A binder that covers a surface of β-strands and loops faces a problem of solvation. Burying nonpolar side chains is favorable, but the polar groups among them give up their water at a cost. The site considered here is such a mixed surface, and it belongs to primosomal protein N' (replication factor Y), a superfamily II helicase from Enterobacterales.

The target sequence, possibly a single domain of that protein, is: MQDTCPQCQQALTWQDGRWECPVCQQAYRREALCPQCQHPLQVLQACGAVDYFCQQGHGLISKKQVHFRYIPC

The starting design, an 80-residue minibinder, is: SNHVFSKKEIKKKIKLIKSVLRWLKKQVKKYKLKKLKKDYKLAKSQLKKLKKESSRKKATRLIKNTIMIILAMFRIIKNQ

Folding the sequences together gives this model.
């Protein structure tokens, strides 16, 4: 399950460049973490394609394997 | 997007591209695929041009092109 509120588990909505919980009224930014080392992944994007890269040596990480974290903002 | 990167952003992108290409060099050696090697050489050439480029607009275009080559290489690797 991705894109759920870390506080109340309700589905987050994408609004105005950020994730929001409609119940908590809390905005979040999404951080992509390496499943092997938990360090932030670099996002490479062009022409609608996006990939995730671990600079700590784990290389290309598939989106399905990325650990997403939602951080209050 | 038609956004032109700042000098600070360009330096960050160069560092990222260098890191990705170091990893990709290992994949070229691992898989020994002619197309992957060709794309790697092209991306390295683009990075060389990028490091010498003083125009932010031209550097932005070089960064986007280099990333497109890298993403194509990722597709090849994913299919292995």
């Amino acid at each position: 399950m991705q894109d759920t509120c870390p506080q109340c588990q309700q589905a987050l909505t994408w609004q105005d460049g950020r994730w929001e919980c409609p119940v908590c009224q809390q905005a979040y930014r999404r951080e992509a973490l390496c499943p092997q080392c938990q360090h932030p992944l670099q996002v490479l994007q062009a022409c609608g394609a996006v990939d995730y890269f671990c600079q700590q040596g784990h290389g290309l990480i598939s989106k399905k394997q990325v650990h997403f974290r939602y951080i209050p903002c | 997007s038609n956004h032109v990167f700042s000098k600070k952003e360009i330096k960050k992108k160069i560092k990222l591209i260098k890191s990705v290409l170091r990893w990709l060099k290992k994949q070229v050696k691992k898989y020994k695929l002619k197309k992957l090697k060709k794309d790697y050489k092209l991306a390295k050439s683009q990075l060389k041009k990028l490091k010498k480029e003083s125009s932010r607009k031209k550097a932005t275009r070089l960064i986007k092109n280099t990333i497109m080559i890298i993403l194509a290489m990722f597709r090849i690797i994913k299919n292995q």

None of these binders has been made or assayed, so all structures and binding outcomes are computed rather than measured.

Initially, L16, V20 and W23 of binder helix 1 cover target Q42, L44, F53, G59 and L60. On helix 3, I67 and L71 lie against the target's strands, F74 meets target D51 and L60, and R75 and K78 form salt bridges with D51. Every mutation is in the binder, and each variant is built on the best design so far.

## Variant 1: glutamate at 75

There is reason to expect that R75->E makes binding to the target much weaker. The helix 3 arginine pairs with target D51, and with glutamate the binder has no reliably modelled placement. Exchanging attraction for repulsion between two carboxylates probably contributes.

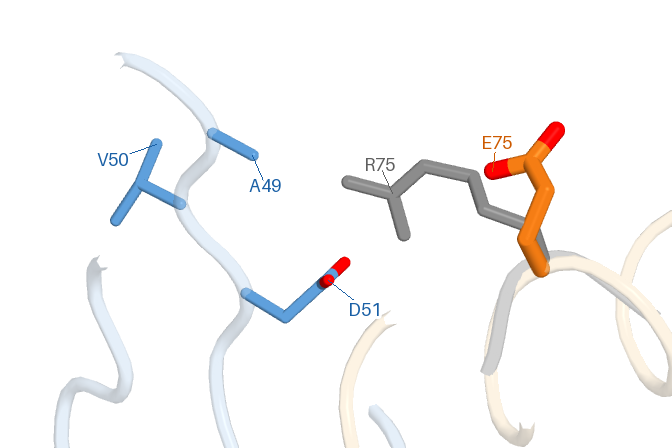
R75->E is laid onto the earlier pose, with the old side chain gray, the new one orange, and target A49, V50 and D51 blue. The close-ups each come from a single predicted structure, whose polar contacts are dashed; the discussion ignores those that don't recur across predictions.

## Variant 2: aspartate at 75

In terms of predicted binding, R75->D is a large step backward from the starting design. Again an acid replaces a partner of target D51, and no dependable complex emerges. Shortening the acidic side chain appears to offer no relief.

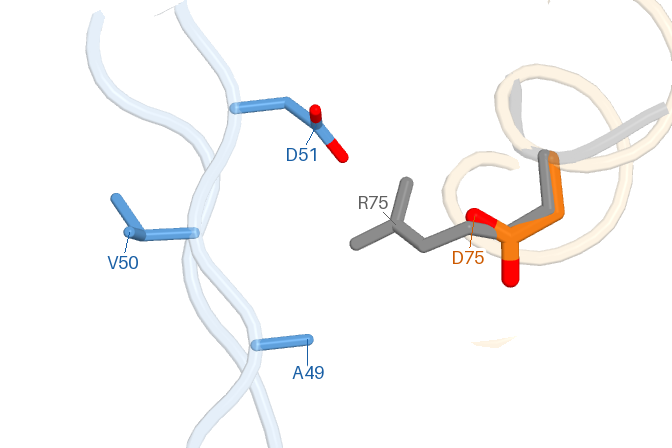
R75->D is laid onto the earlier pose beside target A49, V50 and D51.

## Variant 3: positions 20, 74 and 75

The binder carrying V20->L, F74->K and R75->L is predicted to underperform the starting design. Binder L20 keeps valine's contacts with target L44 and F53. K74 gains a salt bridge to target D51, while L75 finds no lasting partner and binder L71 leaves target L44 and Q45. Relocating the positive charge seems insufficient compensation, although the three effects cannot be separated.

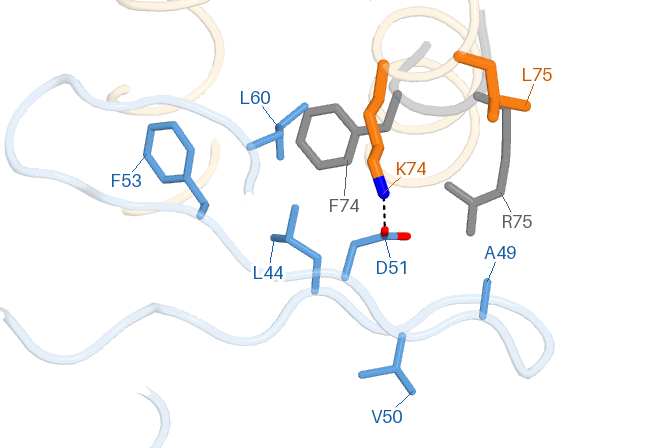
F74->K and R75->L appear with target residues including D51, F53 and L60.

## Variant 4: lysine at 75

Following R75->K, the target is expected to be bound far worse than by the starting design. The charge is conserved, yet the binder cannot be placed with confidence. This suggests that pairing with target D51 depends on more than charge, perhaps on the reach and multiple hydrogen-bond donors of arginine's guanidinium group.

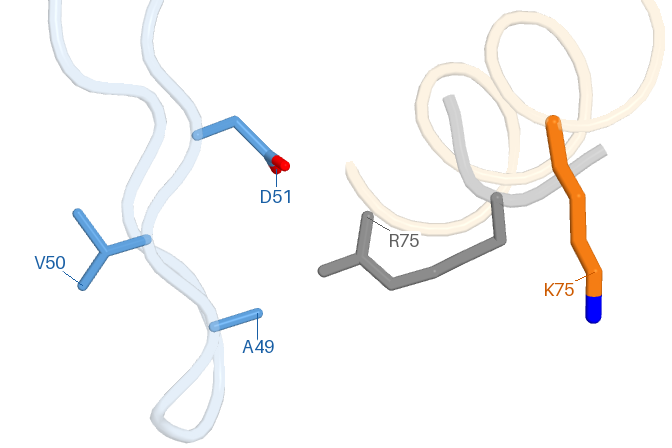
R75->K is drawn beside target A49, V50 and D51.

## Variant 5: tyrosine at 20

There is reason to expect that V20->Y strengthens binding. Like valine, this helix 1 tyrosine rests on target L44 and F53, and its ring may cover them more fully. Binder F74 also reaches target F53, although I67 and L71 give up some strand contacts. The variant becomes the best design so far.

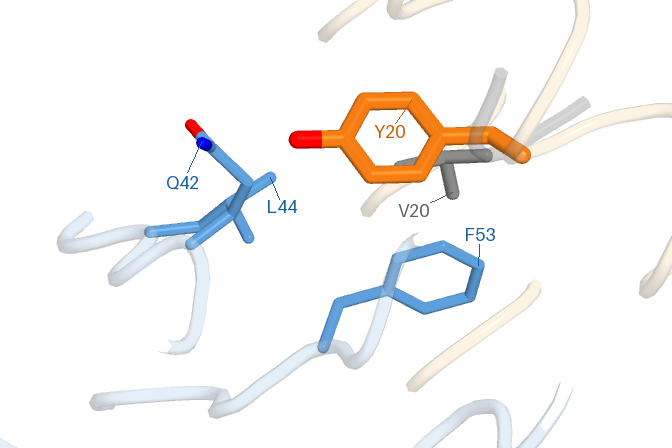
V20->Y is drawn with target Q42, L44 and F53.

## Variant 6: positions 20, 42 and 74

In terms of predicted binding, the combination of Y20->V, L42->I and F74->H is a large improvement over the best design so far. Where phenylalanine offers only packing, H74 hydrogen-bonds to the side chain of target D51 and the backbone of L60, and touches I61 and S62. The binder shifts: its restored V20 adds target L60, its L16 and S19 reach target F53, and its K78 loses the salt bridge to D51.

Binder I42, on helix 2, makes no persistent contact. Histidine is thus the likeliest contributor, perhaps by satisfying polar groups that it covers, but this variant does not isolate it. All three mutations are carried forward.

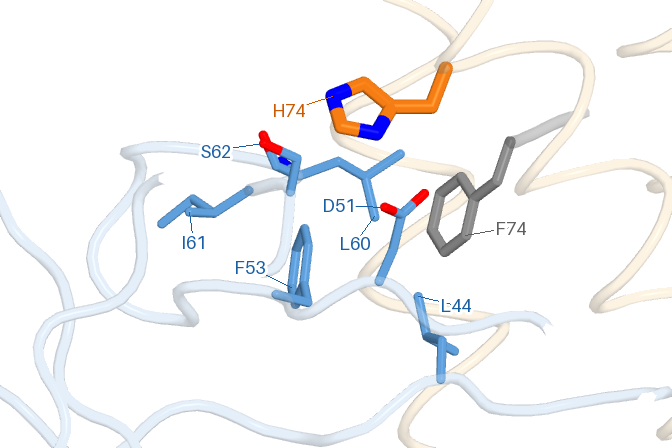
F74->H is drawn among target L44, D51, F53, L60, I61 and S62.

## Variant 7: positions 71, 72 and 74

The binder carrying L71->Q, A72->M and H74->F is predicted to fall far short of the best design so far. No trustworthy placement is found. Phenylalanine cannot make histidine's hydrogen bonds, and a polar amide replaces the leucine lying on target A49 and D51. Either could matter, whereas binder A72 has no regular contact to lose.

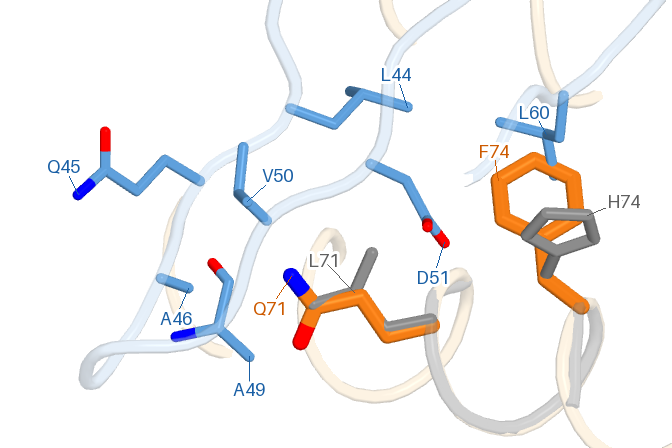
H74->F and L71->Q are laid onto the earlier pose near target A49, D51 and L60.

## Variant 8: positions 46, 53 and 74

Following Q46->L, E53->S and H74->F, the target is expected to be bound worse than by the best design so far. Binder positions 46, on helix 2, and 53, in a loop, engage the target neither before nor after. F74 still touches target D51 and L60 but lacks both hydrogen bonds, the most plausible source of the loss.

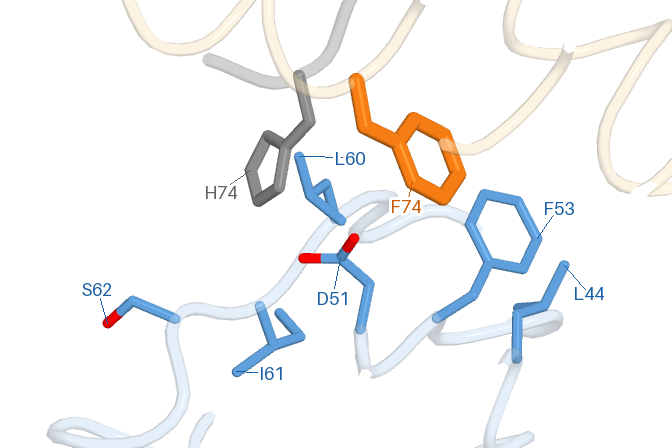
H74->F appears with target residues including D51, L60, I61 and S62.

## Variant 9: positions 16, 71 and 74

There is reason to expect that L16->F, L71->F and H74->L together weaken binding greatly. Two leucines facing the target's strands become bulkier, and the hydrogen-bond partner of target D51 and L60 disappears. With no reliable model of the complex, crowding cannot be distinguished from lost polar contacts.

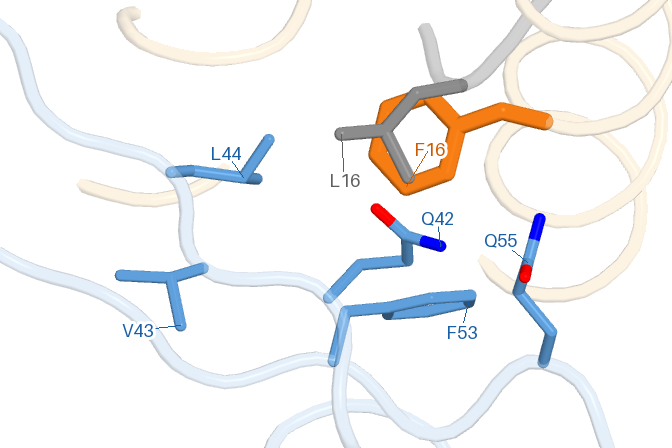
L16->F is drawn with target Q42, V43, L44, F53 and Q55.

## Variant 10: lysine at 74

In terms of computed binding, H74->K is a step backward from the best design so far. Lysine forms a salt bridge with target D51 and touches L60, but loses the backbone hydrogen bond and the contacts with target I61 and S62. A flexible cation apparently cannot replace a ring that engages strand and loop together.

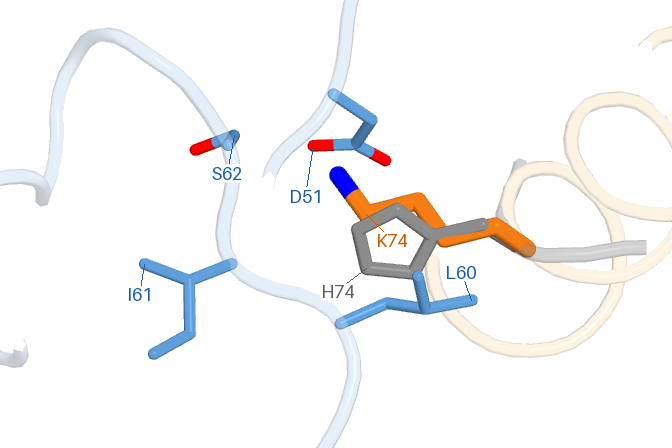
H74->K is drawn with target D51, L60, I61 and S62.

## Variant 11: positions 23, 67 and 71

The binder carrying W23->N, I67->W and L71->W is predicted to underperform the best design so far by a wide margin. N23 loses the tryptophan's hold on target F53, G59 and L60. The binder docks differently, with W67 on target F53 and Q55, and W71 hydrogen-bonded to target D51. Added aromatic surface on helix 3 does not seem to repay its removal from helix 1.

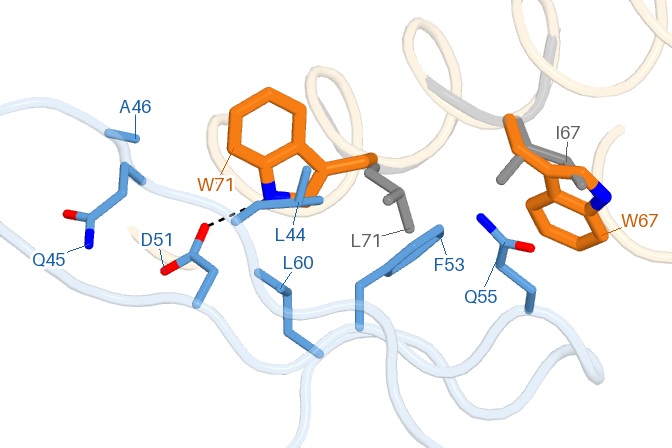
L71->W and I67->W appear near target L44, D51, F53 and Q55, with the old binder laid onto the new pose.

## Variant 12: positions 18, 65 and 74

Following K18->E, N65->S and H74->F, binding is expected to be far poorer than for the best design so far. Binder positions 18 and 65 have no sustained target contact in either form. F74 forfeits the hydrogen bonds, and binder L16 and S19 leave target F53. The contacts do not clearly explain why the loss exceeds that of variant 8.

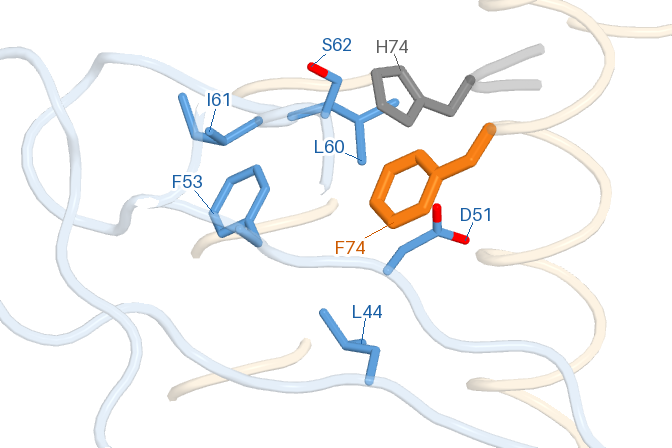
H74->F appears with target residues including L44, D51 and L60.

## Variant 13: positions 20, 68 and 71

There is reason to expect that V20->R, M68->F and L71->Q make binding much weaker. R20 hydrogen-bonds to target Q42, and Q71 to the backbone of target L44 and A49, while F68 loses methionine's contacts with target A46 and C47. The new bonds may not cover the cost of desolvating polar groups at formerly nonpolar positions.

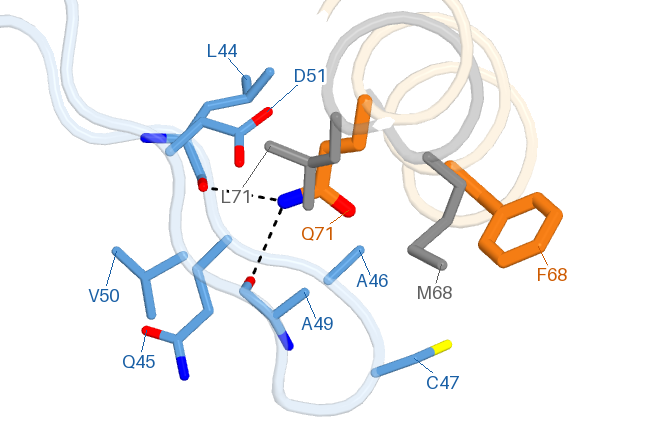
L71->Q and M68->F appear with target residues including L44, A46, C47 and A49.

## Variant 14: positions 19, 67 and 71

In terms of predicted binding, S19->T, I67->M and L71->I amount to neither a gain nor a loss. T19 stays on target F53, M67 keeps target L44 but releases Q45 and A46, and I71 adds target V50. These conservative exchanges seem tolerated as a set, but are not carried forward.

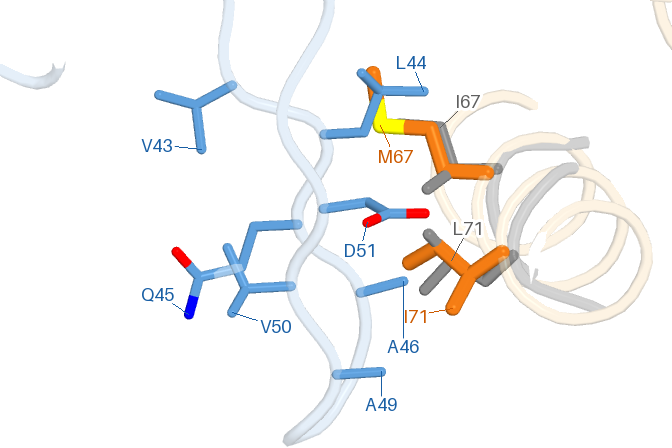
L71->I and I67->M appear with target residues including L44, A49, V50 and D51.

## Variant 15: phenylalanine at 74

The binder carrying H74->F alone is predicted to bind far less well than the best design so far. The hydrogen bonds to target D51 and L60 vanish, as do the contacts with I61 and S62, and binder L16 and S19 withdraw from target F53. Because binder I42 remains, this reversal isolates the histidine and supports it as the main source of the gain in variant 6.

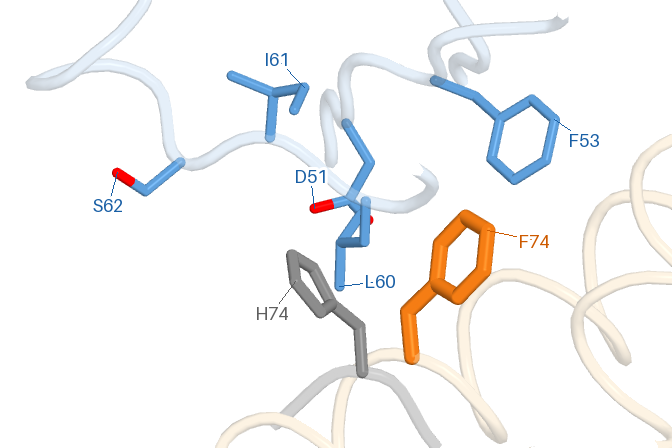
H74->F is drawn with target D51, F53, L60, I61 and S62.

## Variant 16: valine at 71

Following L71->V, the target is expected to be bound about as well as by the best design so far. Valine preserves the contacts with target A49 and D51, and binder M68 now also touches A49. Leucine's full length appears dispensable, though the design retains it.

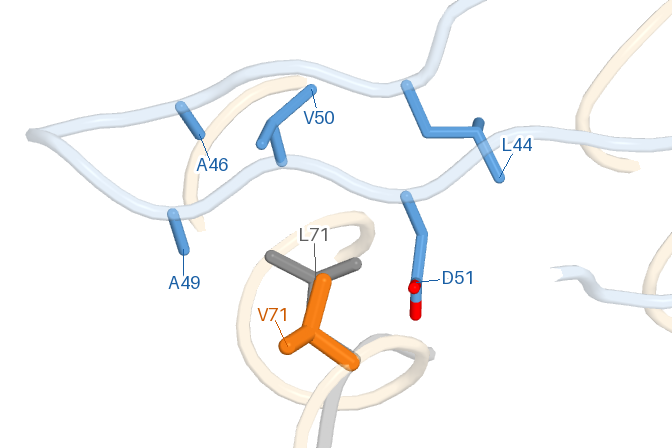
L71->V is drawn with target L44, A46, A49, V50 and D51.

## Variant 17: positions 16, 64 and 71

There is reason to expect that L16->V, K64->W and L71->E weaken binding severely. The shorter V16 no longer reaches target F53, while W64 gains contact with target A46 and C47. E71 brings a carboxylate close to target D51, a likely source of repulsion, although its share is not isolated.

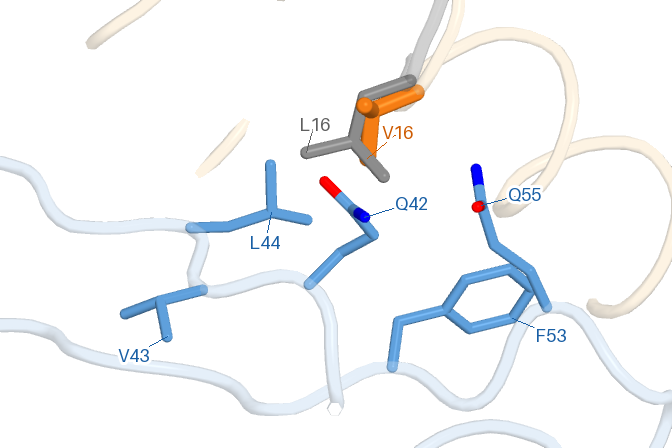
L16->V is drawn with target Q42, V43, L44, F53 and Q55.

## Variant 18: phenylalanine at 13

In terms of modelled binding, K13->F is roughly level with the best design so far. The helix 1 lysine only grazes target V43, and phenylalanine establishes no stable contact. The position is probably too peripheral to matter much, and the mutation is not kept.

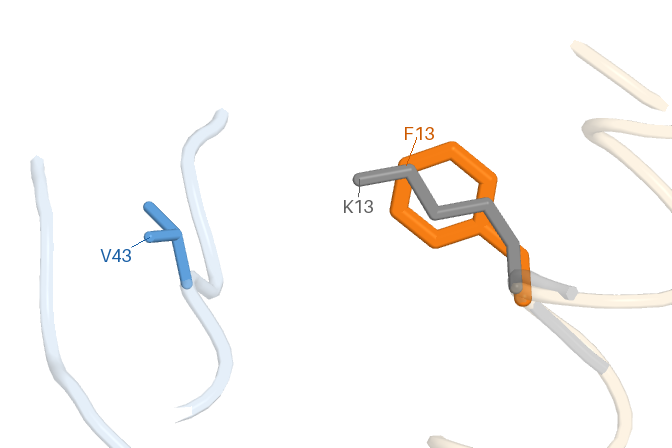
K13->F is drawn beside target V43.

## Variant 19: phenylalanine at 71

The binder carrying L71->F approximately matches the best design so far in predicted binding. The ring keeps target A49 and D51 and adds L44, Q45 and V50, but binder L16 loses target F53 and binder I67 loses target Q45. These changes may cancel, and leucine stays. The result also suggests that F71 alone does not account for variant 9.

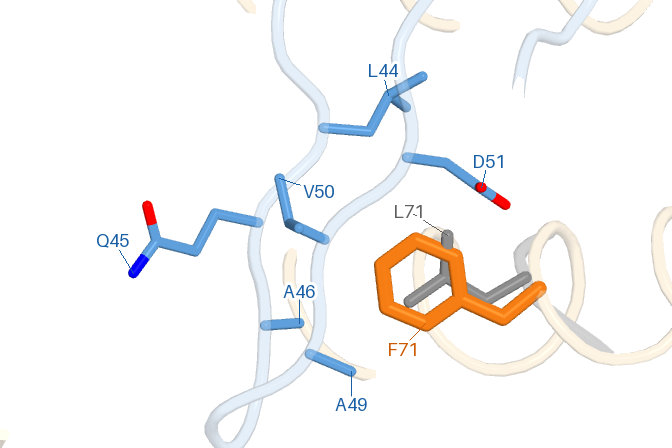
L71->F is drawn with target L44, Q45, A46, A49, V50 and D51.

## The resulting design and the preferences of the site

The best design overall is variant 6, which has a confidently modelled interface and is predicted to bind far better than the start. Since position 20 returns to valine, its net mutations are L42->I and F74->H.

Its sequence is: SNHVFSKKEIKKKIKLIKSVLRWLKKQVKKYKLKKLKKDYKIAKSQLKKLKKESSRKKATRLIKNTIMIILAMHRIIKNQ

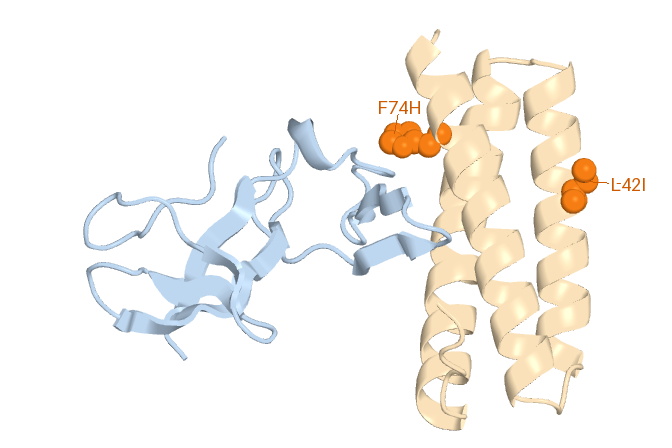
The final complex shows the target in pale blue and the binder in pale orange, with side chains that differ from the start as orange spheres.

The predictions favor a nonpolar face with a precisely placed polar ring. On binder helix 1, L16, V20, W23 and L24 cover the patch formed by target L44, F53 and L60, helped by a small residue at 19. Tyrosine at 20 is also favorable, though examined only alongside F74. On helix 3, nonpolar I67 and M68 cover target L44 through C47, and I70 meets target L60. Binder position 71 accepts leucine, valine, isoleucine or phenylalanine.

The clearest preference is for histidine at binder position 74, linking target D51 to the backbone of L60, while binder K78 hydrogen-bonds to target S62 nearby. Arginine is favored at binder position 75 in the starting design, although it is not among the final contacts and is not varied in that setting.

The predictions disfavor replacing H74 with phenylalanine or lysine, and placing acids near target D51. Less directly, because the evidence comes from combined mutations, they also argue against removing W23 and against strongly polar side chains at binder positions 20 and 71.